A phenylalanine on a helix of a bacterial BrnT family toxin sits at the centre of the site studied here, with hydrophobic residues and glutamate-bearing strands nearby. The binder is a nanobody of 119 residues. Nothing was measured at the bench: every structure and outcome below is a computed prediction.

Target: MELVFEWDPEKERENIEKHGVDFEAAERIFFDYCRMERYDDDSSEDEDRWQTMGEFDDVLFVVFTERGNAIRIISARIAEPFERRIYYGNSETHGWQRVNP

Starting nanobody: QVQLVESGGGLVQAGGSLRLSCAASGYTSSIFANGWYRQAPGKERELVAGILVSSGLTYYADSVKGRFTISRDNAKNTVYLQMNSLKPEDTAVYYCAALTSSGGGYMYWGQGTQVTVSS

Predicted starting complex, target first:
Amino acid sequence: MELVFEWDPEKERENIEKHGVDFEAAERIFFDYCRMERYDDDSSEDEDRWQTMGEFDDVLFVVFTERGNAIRIISARIAEPFERRIYYGNSETHGWQRVNP
Amino acid sequence: QVQLVESGGGLVQAGGSLRLSCAASGYTSSIFANGWYRQAPGKERELVAGILVSSGLTYYADSVKGRFTISRDNAKNTVYLQMNSLKPEDTAVYYCAALTSSGGGYMYWGQGTQVTVSS
Repeated sequence: MELVFEWDPEKERENIEKHGVDFEAAERIFFDYCRMERYDDDSSEDEDRWQTMGEFDDVLFVVFTERGNAIRIISARIAEPFERRIYYGNSETHGWQRVNP
Repeated sequence: QVQLVESGGGLVQAGGSLRLSCAASGYTSSIFANGWYRQAPGKERELVAGILVSSGLTYYADSVKGRFTISRDNAKNTVYLQMNSLKPEDTAVYYCAALTSSGGGYMYWGQGTQVTVSS
């Protein structure tokens, strides 16, 4: 059984139109050594959703879920200024934690 | 549990080449991606090259594009980094990583292998 990235192509098209970010860019941040993540209590209704921030050119804010053996990308955007401050800071505020502490 | 063992590091003159290998064992079916990272003294560990297991898509840091090539032998669960046209700035400890998914993703790391490029 192989673990993969996946997404809905229609959601990707909508995300590009709204945010200018495709989901291949979102995949790339998973390689960021400094990546951080947080459980998304507000959006976790039918499935567990996670938020993550990582840098690959820009700092991106990505929402994803785990579905069986896949990481499913839900949305991606450029991080807002206060999110960038969290990403570059050494603060564990607002529930964020580094994947490599 | 995944274990990673790197090999192939060493001392090389500028302009030379090295090939790093990283053999994975254990619960390898959970791996969705592999990466090579490096850490120079006083710096944070940074991605050098990455590869997705299923698609074979690759990613490179700008500083190594055109000089380094990542590849994967799926049958052997082994990841390679071919490093050509080496520069003193490439001197670092190189780490192999396996990216797995469990609650957002775990990264498993090798022990690191030193690459030293003399001018």

Numbering runs sequentially along each chain rather than by an antibody scheme. That phenylalanine is target F31, and the nanobody initially surrounds it with A33, Y37, L47, L52, Y59 and L99. In CDR1, F32 rests against target L3, F5 and I71, while CDR3 hydrogen-bonds to target E66 and R35. Each trial mutates the current lead, at first the starting nanobody, and is compared with it.

## Trial 1

The model says F32→W + G103→L + G104→P greatly weakens the interface. No reliable binding pose emerges. Both CDR3 glycines had hydrogen-bonded to target E66 through their backbones, and proline has no amide hydrogen to donate. Tryptophan may also crowd the space F32 occupied, but the three effects cannot be separated.

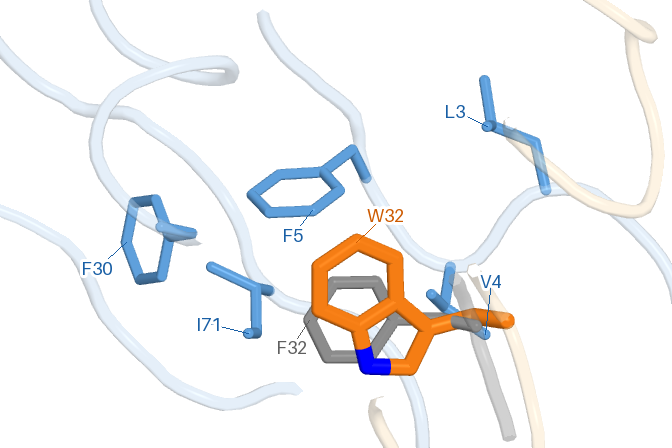
F32→W beside target L3, V4, F5, F30 and I71, with the old side chain gray, the new one orange and target residues blue. Only one of the repeated predictions is pictured each time, with dashes for its possible hydrogen bonds; only those that persist from model to model count as bonds in the text.

## Trial 2

One would expect the F32→I + L99→I + S101→D variant to bind more weakly than the current lead. I32 trades target L3 and F5 for V4, while I99 stays against target F31. D101 touches target N69, but the hydrogen bonds from positions 101 and 102 to E66 disappear. Repulsion between the new aspartate and that glutamate is a plausible contributor.

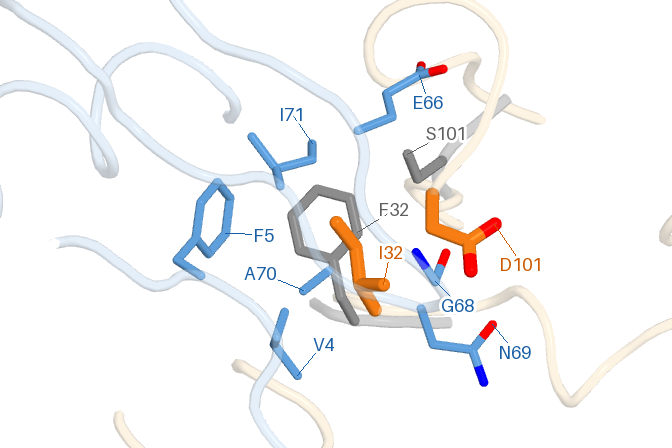
F32→I and S101→D with target V4, F5, E66, G68, N69, A70 and I71.

## Trial 3

Carrying F32→E + S102→Y + G103→D, the nanobody is predicted to bind far worse. The model cannot place it with confidence. One acid replaces a ring in hydrophobic surroundings, and another lands where the backbone bonded to target E66. Either could be costly, as could the bulky tyrosine.

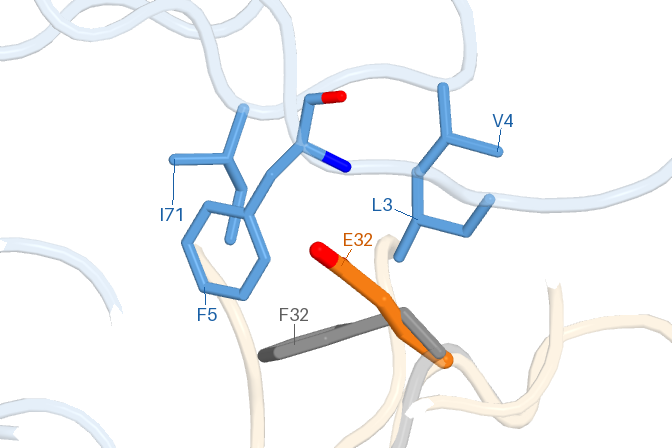
F32→E, with the variant laid onto the earlier pose, near target L3, V4, F5 and I71.

## Trial 4

Applied to this nanobody, F32→L + T100→V + S101→P is predicted to benefit binding. L32 keeps target L3, F5 and I71 and adds V4, perhaps because leucine fits more adaptably than a ring. P101 gives up the E66 hydrogen bond and leans on target I71, while V100 makes no lasting contact. Nearby, binder L99 moves from target F31 to F5, and the G105 backbone gains a bond to target E37. All three mutations enter the current lead, sharing the credit.

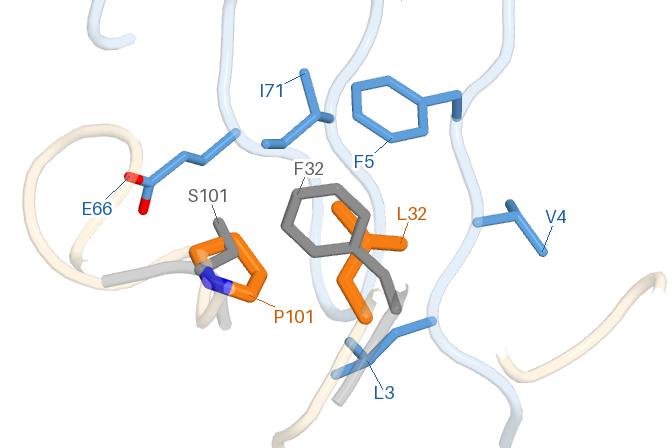
F32→L and S101→P with target L3, V4, F5, E66 and I71.

## Trial 5

A33→P + P101→S + G105→V is likely an improvement. V105 retains backbone bonds to target R35 and E37 and now sets a hydrophobic side chain against F30, F64 and I71. The restored S101 again hydrogen-bonds to target E66.

The pose also shifts. P33 loses alanine's contact with target F31, which binder N34 now touches. L52 reaches target E27 and R28, and L32 leaves target L3, V4 and F5. The valine is an appealing explanation, though this trial does not isolate it. The variant becomes the current lead.

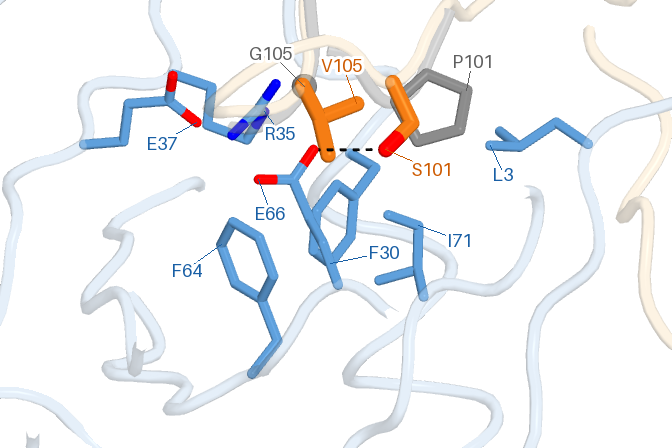
G105→V and P101→S with target L3, F30, R35, E37, F64, E66 and I71.

## Trial 6

According to the model, G104→A weakens the interface. Alanine touches target W50, and the neighbouring G103 backbone gains a bond to it, but position 104 loses its backbone bond to E66. Glycine may allow a loop shape that even a methyl group disturbs.

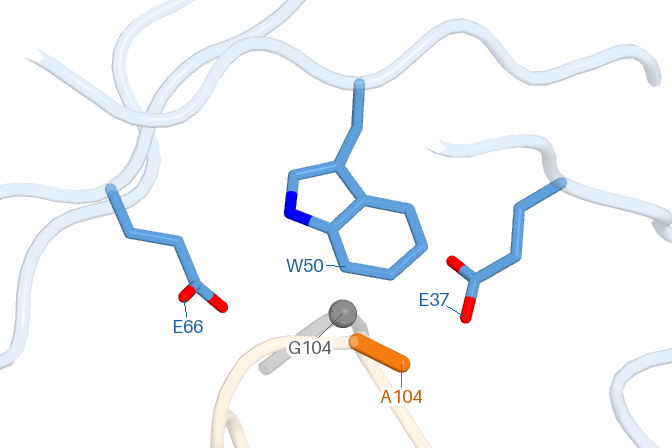
G104→A near target E37, W50 and E66.

## Trial 7

One would expect the Y106→K variant to bind more tightly than the current lead. This CDR3 tyrosine only grazed target R35, E37 and V99, whereas lysine forms a salt bridge with E37. S101 also gains a bond to the backbone of target G68, and binder L99 loses touch with L3. The charge pair is the likeliest source of the gain, and K106 is carried forward.

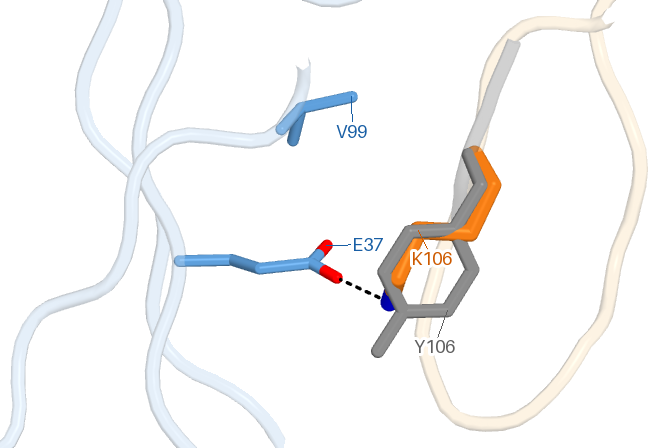
Y106→K beside target E37 and V99.

## Trial 8

With P33→G + S101→K + V105→A, predicted binding is worse. K101 forms a salt bridge with target E66 and lies along L3, A70 and I71, while G33 only brushes F31. A105, however, keeps F30 but loses the valine's contacts with target L3, F64 and I71. A new salt bridge does not guarantee a net gain when packing is lost alongside it.

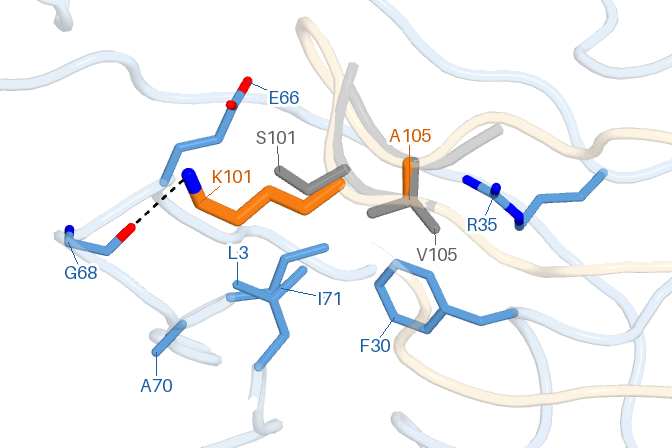
V105→A and S101→K with target L3, F30, R35, E66, G68, A70 and I71.

## Trial 9

Applied to the current lead, which now has K106, G104→A is predicted to be highly detrimental. The glycine's backbone had bonded to target E66, and the variant finds no dependable pose. This strengthens the inference that the loop needs glycine here, though the contacts do not explain why the penalty exceeds that in trial 6.

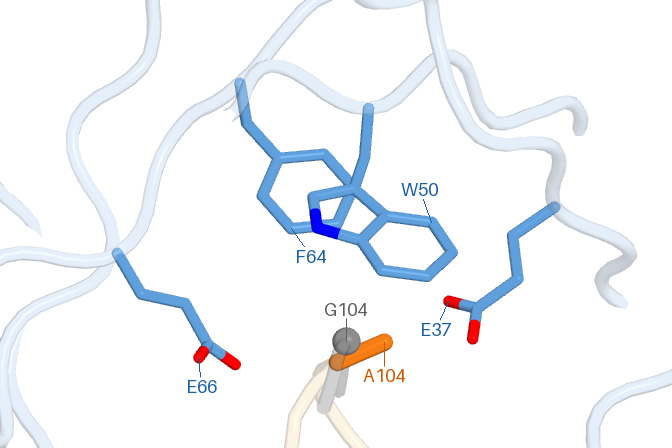
G104→A with target E37, W50, F64 and E66.

## Trial 10

K106→L is likely a setback. The salt bridge with target E37 vanishes, and leucine only skims E37 and V99. Like the original tyrosine, it offers bulk without charge, which suggests that this position contributes mainly through electrostatics.

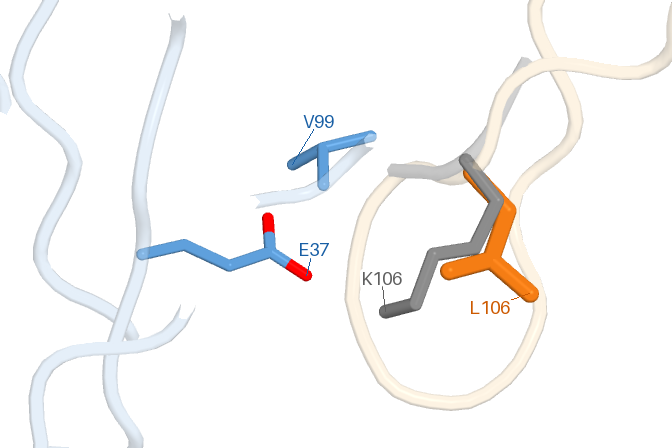
K106→L beside target E37 and V99.

## Trial 11

The model says S102→N + G103→N + K106→L weakens the interface. Both asparagines preserve the backbone bonds to target E66, and N103 adds contact with W50. L106 again forfeits the E37 salt bridge. That mutation was unfavorable alone, so the asparagines need not be at fault, but they do not make up for it.

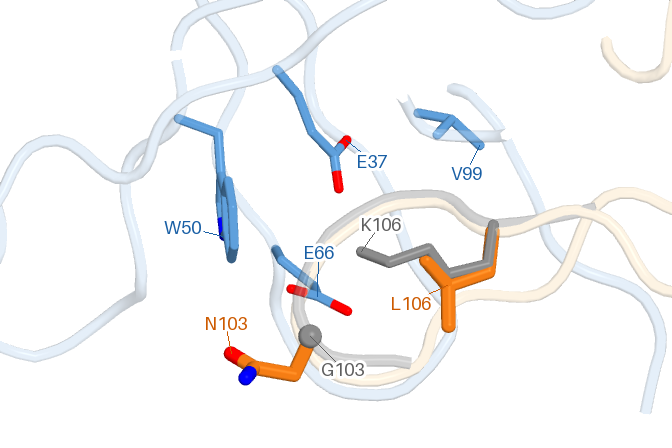
G103→N and K106→L with target E37, W50, E66 and V99.

## Trial 12

The S30→N + N34→L + M107→S variant would be expected to bind more weakly. In CDR1, N30 and binder I31 form backbone bonds with target M1 and L3, and L34 keeps the contact with target F31. Position 107 stays peripheral. Meanwhile binder L52, L99 and S101 lose their respective contacts with target E24, F31 and G68. Gains near the target's N-terminus may come at the expense of the rest of the site.

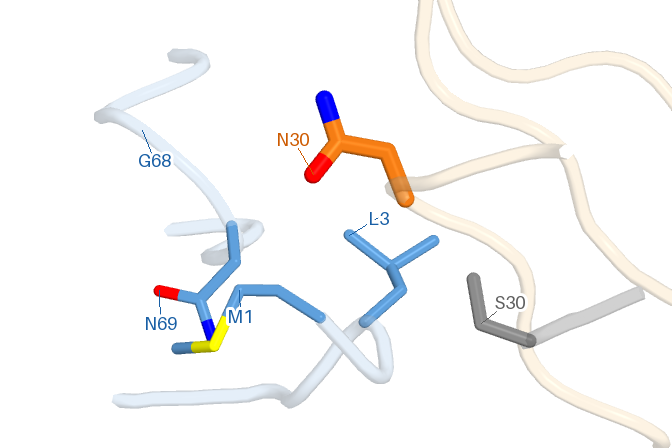
S30→N, with the old binder laid onto the new pose, near target M1, L3, G68 and N69.

## Trial 13

Carrying V105→A, the nanobody is predicted to bind worse than the current lead. Alanine retains the backbone bonds to target R35 and E37 and still touches F30 and F64, but no longer reaches L3 or I71. With only one mutation made, the cost can be assigned to this position, probably because the hydrophobic pocket is less well filled.

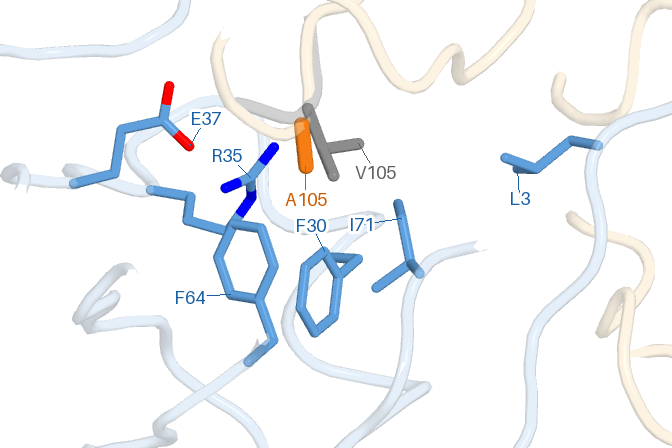
V105→A with target L3, F30, R35, E37, F64 and I71.

## Trial 14

V105→G is predicted to be strongly detrimental to binding. All the side-chain packing at this position goes, along with the backbone bond to target E37, leaving the bond to R35. Valine, alanine and glycine thus form a graded series: the less side chain in the pocket, the weaker the predicted binding. A floppier loop may add to glycine's penalty.

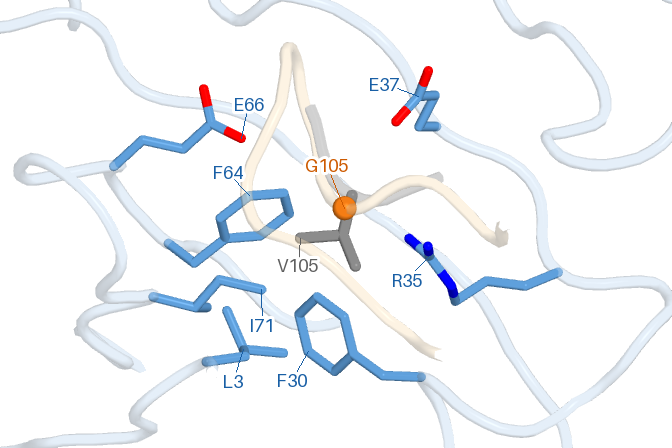
V105→G with target L3, F30, R35, E37, F64, E66 and I71.

## Trial 15

L52→Q + Y59→V + V100→Q is likely a major setback. No credible pose is found. In CDR2, L52 had lain across target E24, E27, R28 and F31, with Y59 also covering R28 and F31. Making one polar and shrinking the other probably strips cover from that helical surface. V100 had hardly any contact, though an effect on loop shape cannot be excluded.

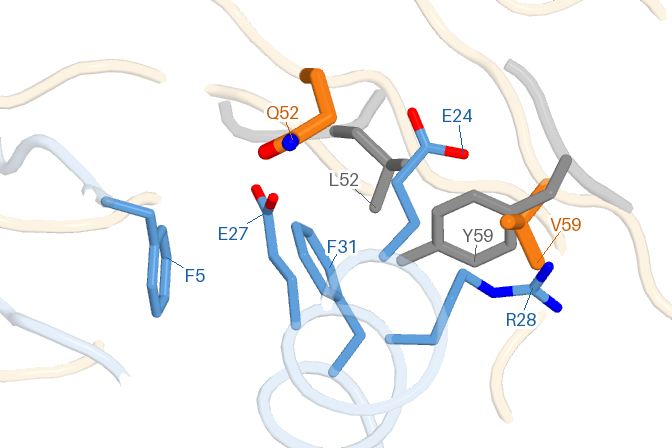
L52→Q and Y59→V, with the variant laid onto the earlier pose, near target F5, E24, E27, R28 and F31.

## Trial 16

The model says G103→F leaves the interface about as strong as before. The backbone bond to target E66 survives, and the ring settles against target Y39 and W50. This position evidently has room for a large side chain, but the added contact brings no clear predicted gain, so the current lead keeps its glycine.

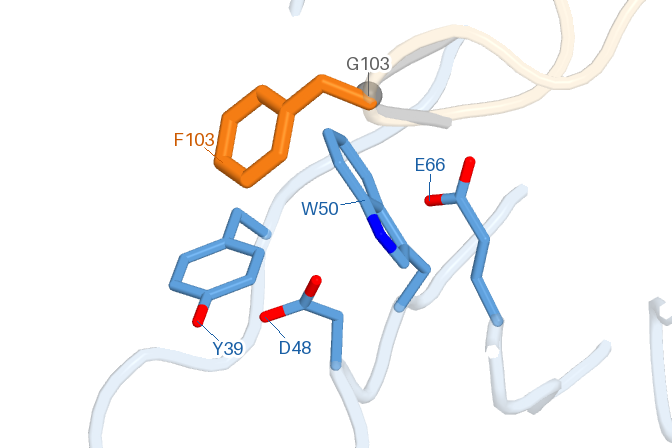
G103→F with target Y39, D48, W50 and E66.

## Trial 17

One would expect L52→F + S101→L + V105→A to give weaker binding than the current lead. F52 holds target R28 and F31 and reaches F56, but loses E24 and E27. L101 replaces serine's hydrogen bonds to target E66 and G68 with nonpolar contacts, and S102 loses its own bond to E66. Since V105→A is unfavorable alone, the other two mutations are hard to judge.

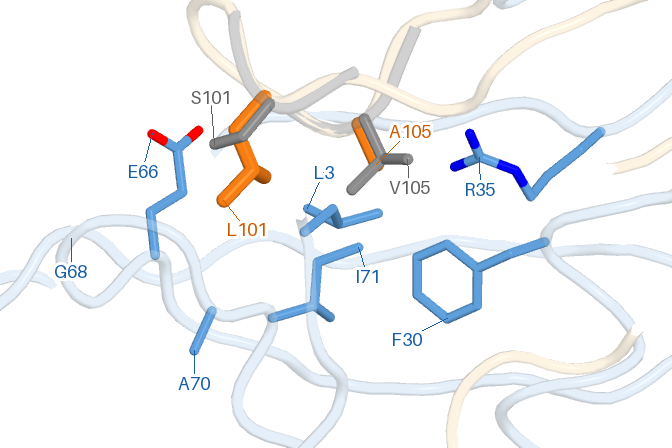
V105→A and S101→L with target L3, F30, R35, E66, G68, A70 and I71.

## Trial 18

Carrying S101→M + S102→R + V105→H, the nanobody is predicted to bind much worse. H105 hydrogen-bonds to target E37 and E66 and touches W50 and F64, but abandons L3, F30 and I71. M101 makes packing contacts in place of hydrogen bonds, and R102 finds no stable partner. The backbone bonds from positions 102 to 104 to target E66 all disappear, as does the K106 salt bridge, suggesting that the whole loop is displaced.

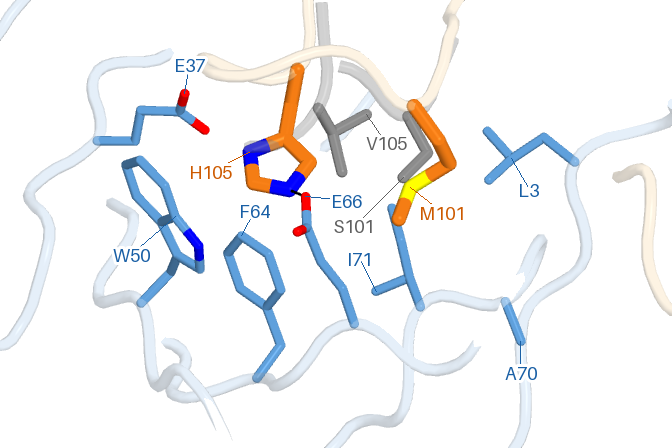
V105→H and S101→M with target L3, E37, W50, F64, E66, A70 and I71.

## Trial 19

Applied to the current lead, L99→I is predicted to be detrimental. At the base of CDR3, isoleucine keeps target F30 and F31 but exchanges F5 for L3. The two side chains are equal in size, so shape is the probable cause: branching next to the backbone may keep isoleucine from reaching F5.

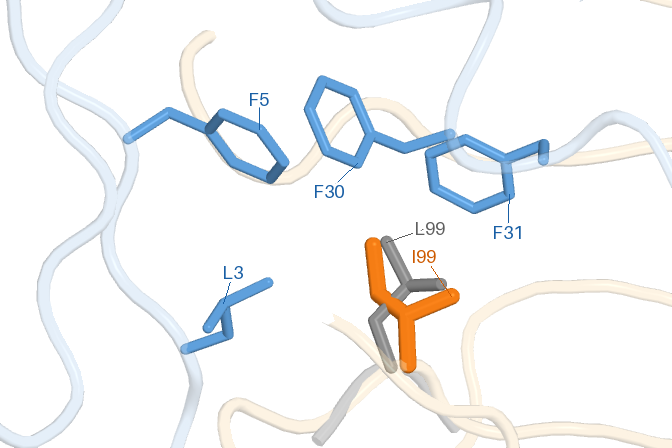
L99→I with target L3, F5, F30 and F31.

## The resulting design

The best design overall comes from trial 7 and differs from the start by F32→L + A33→P + T100→V + G105→V + Y106→K. Its interface is modelled with confidence, and it is predicted to bind far better than the starting nanobody.

Final sequence: QVQLVESGGGLVQAGGSLRLSCAASGYTSSILPNGWYRQAPGKERELVAGILVSSGLTYYADSVKGRFTISRDNAKNTVYLQMNSLKPEDTAVYYCAALVSSGGVKMYWGQGTQVTVSS

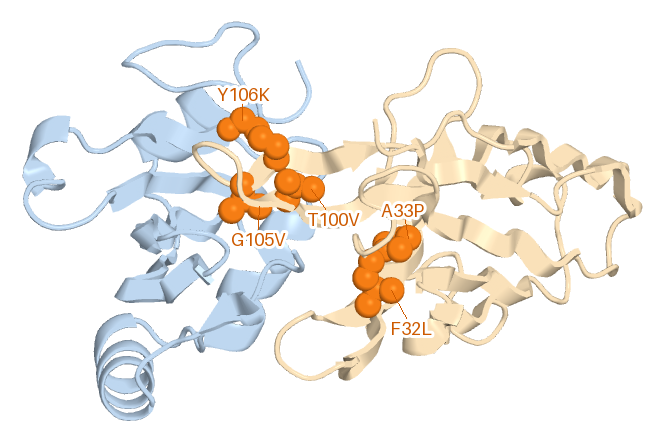
The final complex, with the target pale blue, the nanobody pale orange and side chains that differ from the start as orange spheres.

## What this target wants

The predictions favor a well-covered target F31, enclosed by binder N34, Y37, L52, Y59 and L99. Leucine is preferred to isoleucine at 99, and the hydrophobic L52 and aromatic Y59 appear worth keeping, although neither was mutated alone. Around this core, binder S54 hydrogen-bonds to target E27, and framework Y37, R45 and W109 meet target Y33.

In CDR3, the predictions favor valine at 105, filling the pocket of target L3, F30, F64 and I71, and a positive side chain at 106, where lysine pairs with target E37. Target E66 is best served by serine at 101 and backbone bonds from 102 to 104. Position 104 favors glycine, while 103 tolerates an aromatic ring.

They argue against shrinking 105, removing the charge at 106 or adding a side chain at 104. More tentatively, since the evidence comes from combined mutations, they also disfavor histidine at 105 and acids near target E66 or at binder position 32. Extra contacts tend not to pay when they disturb the pocket, the salt bridge or the backbone bonds.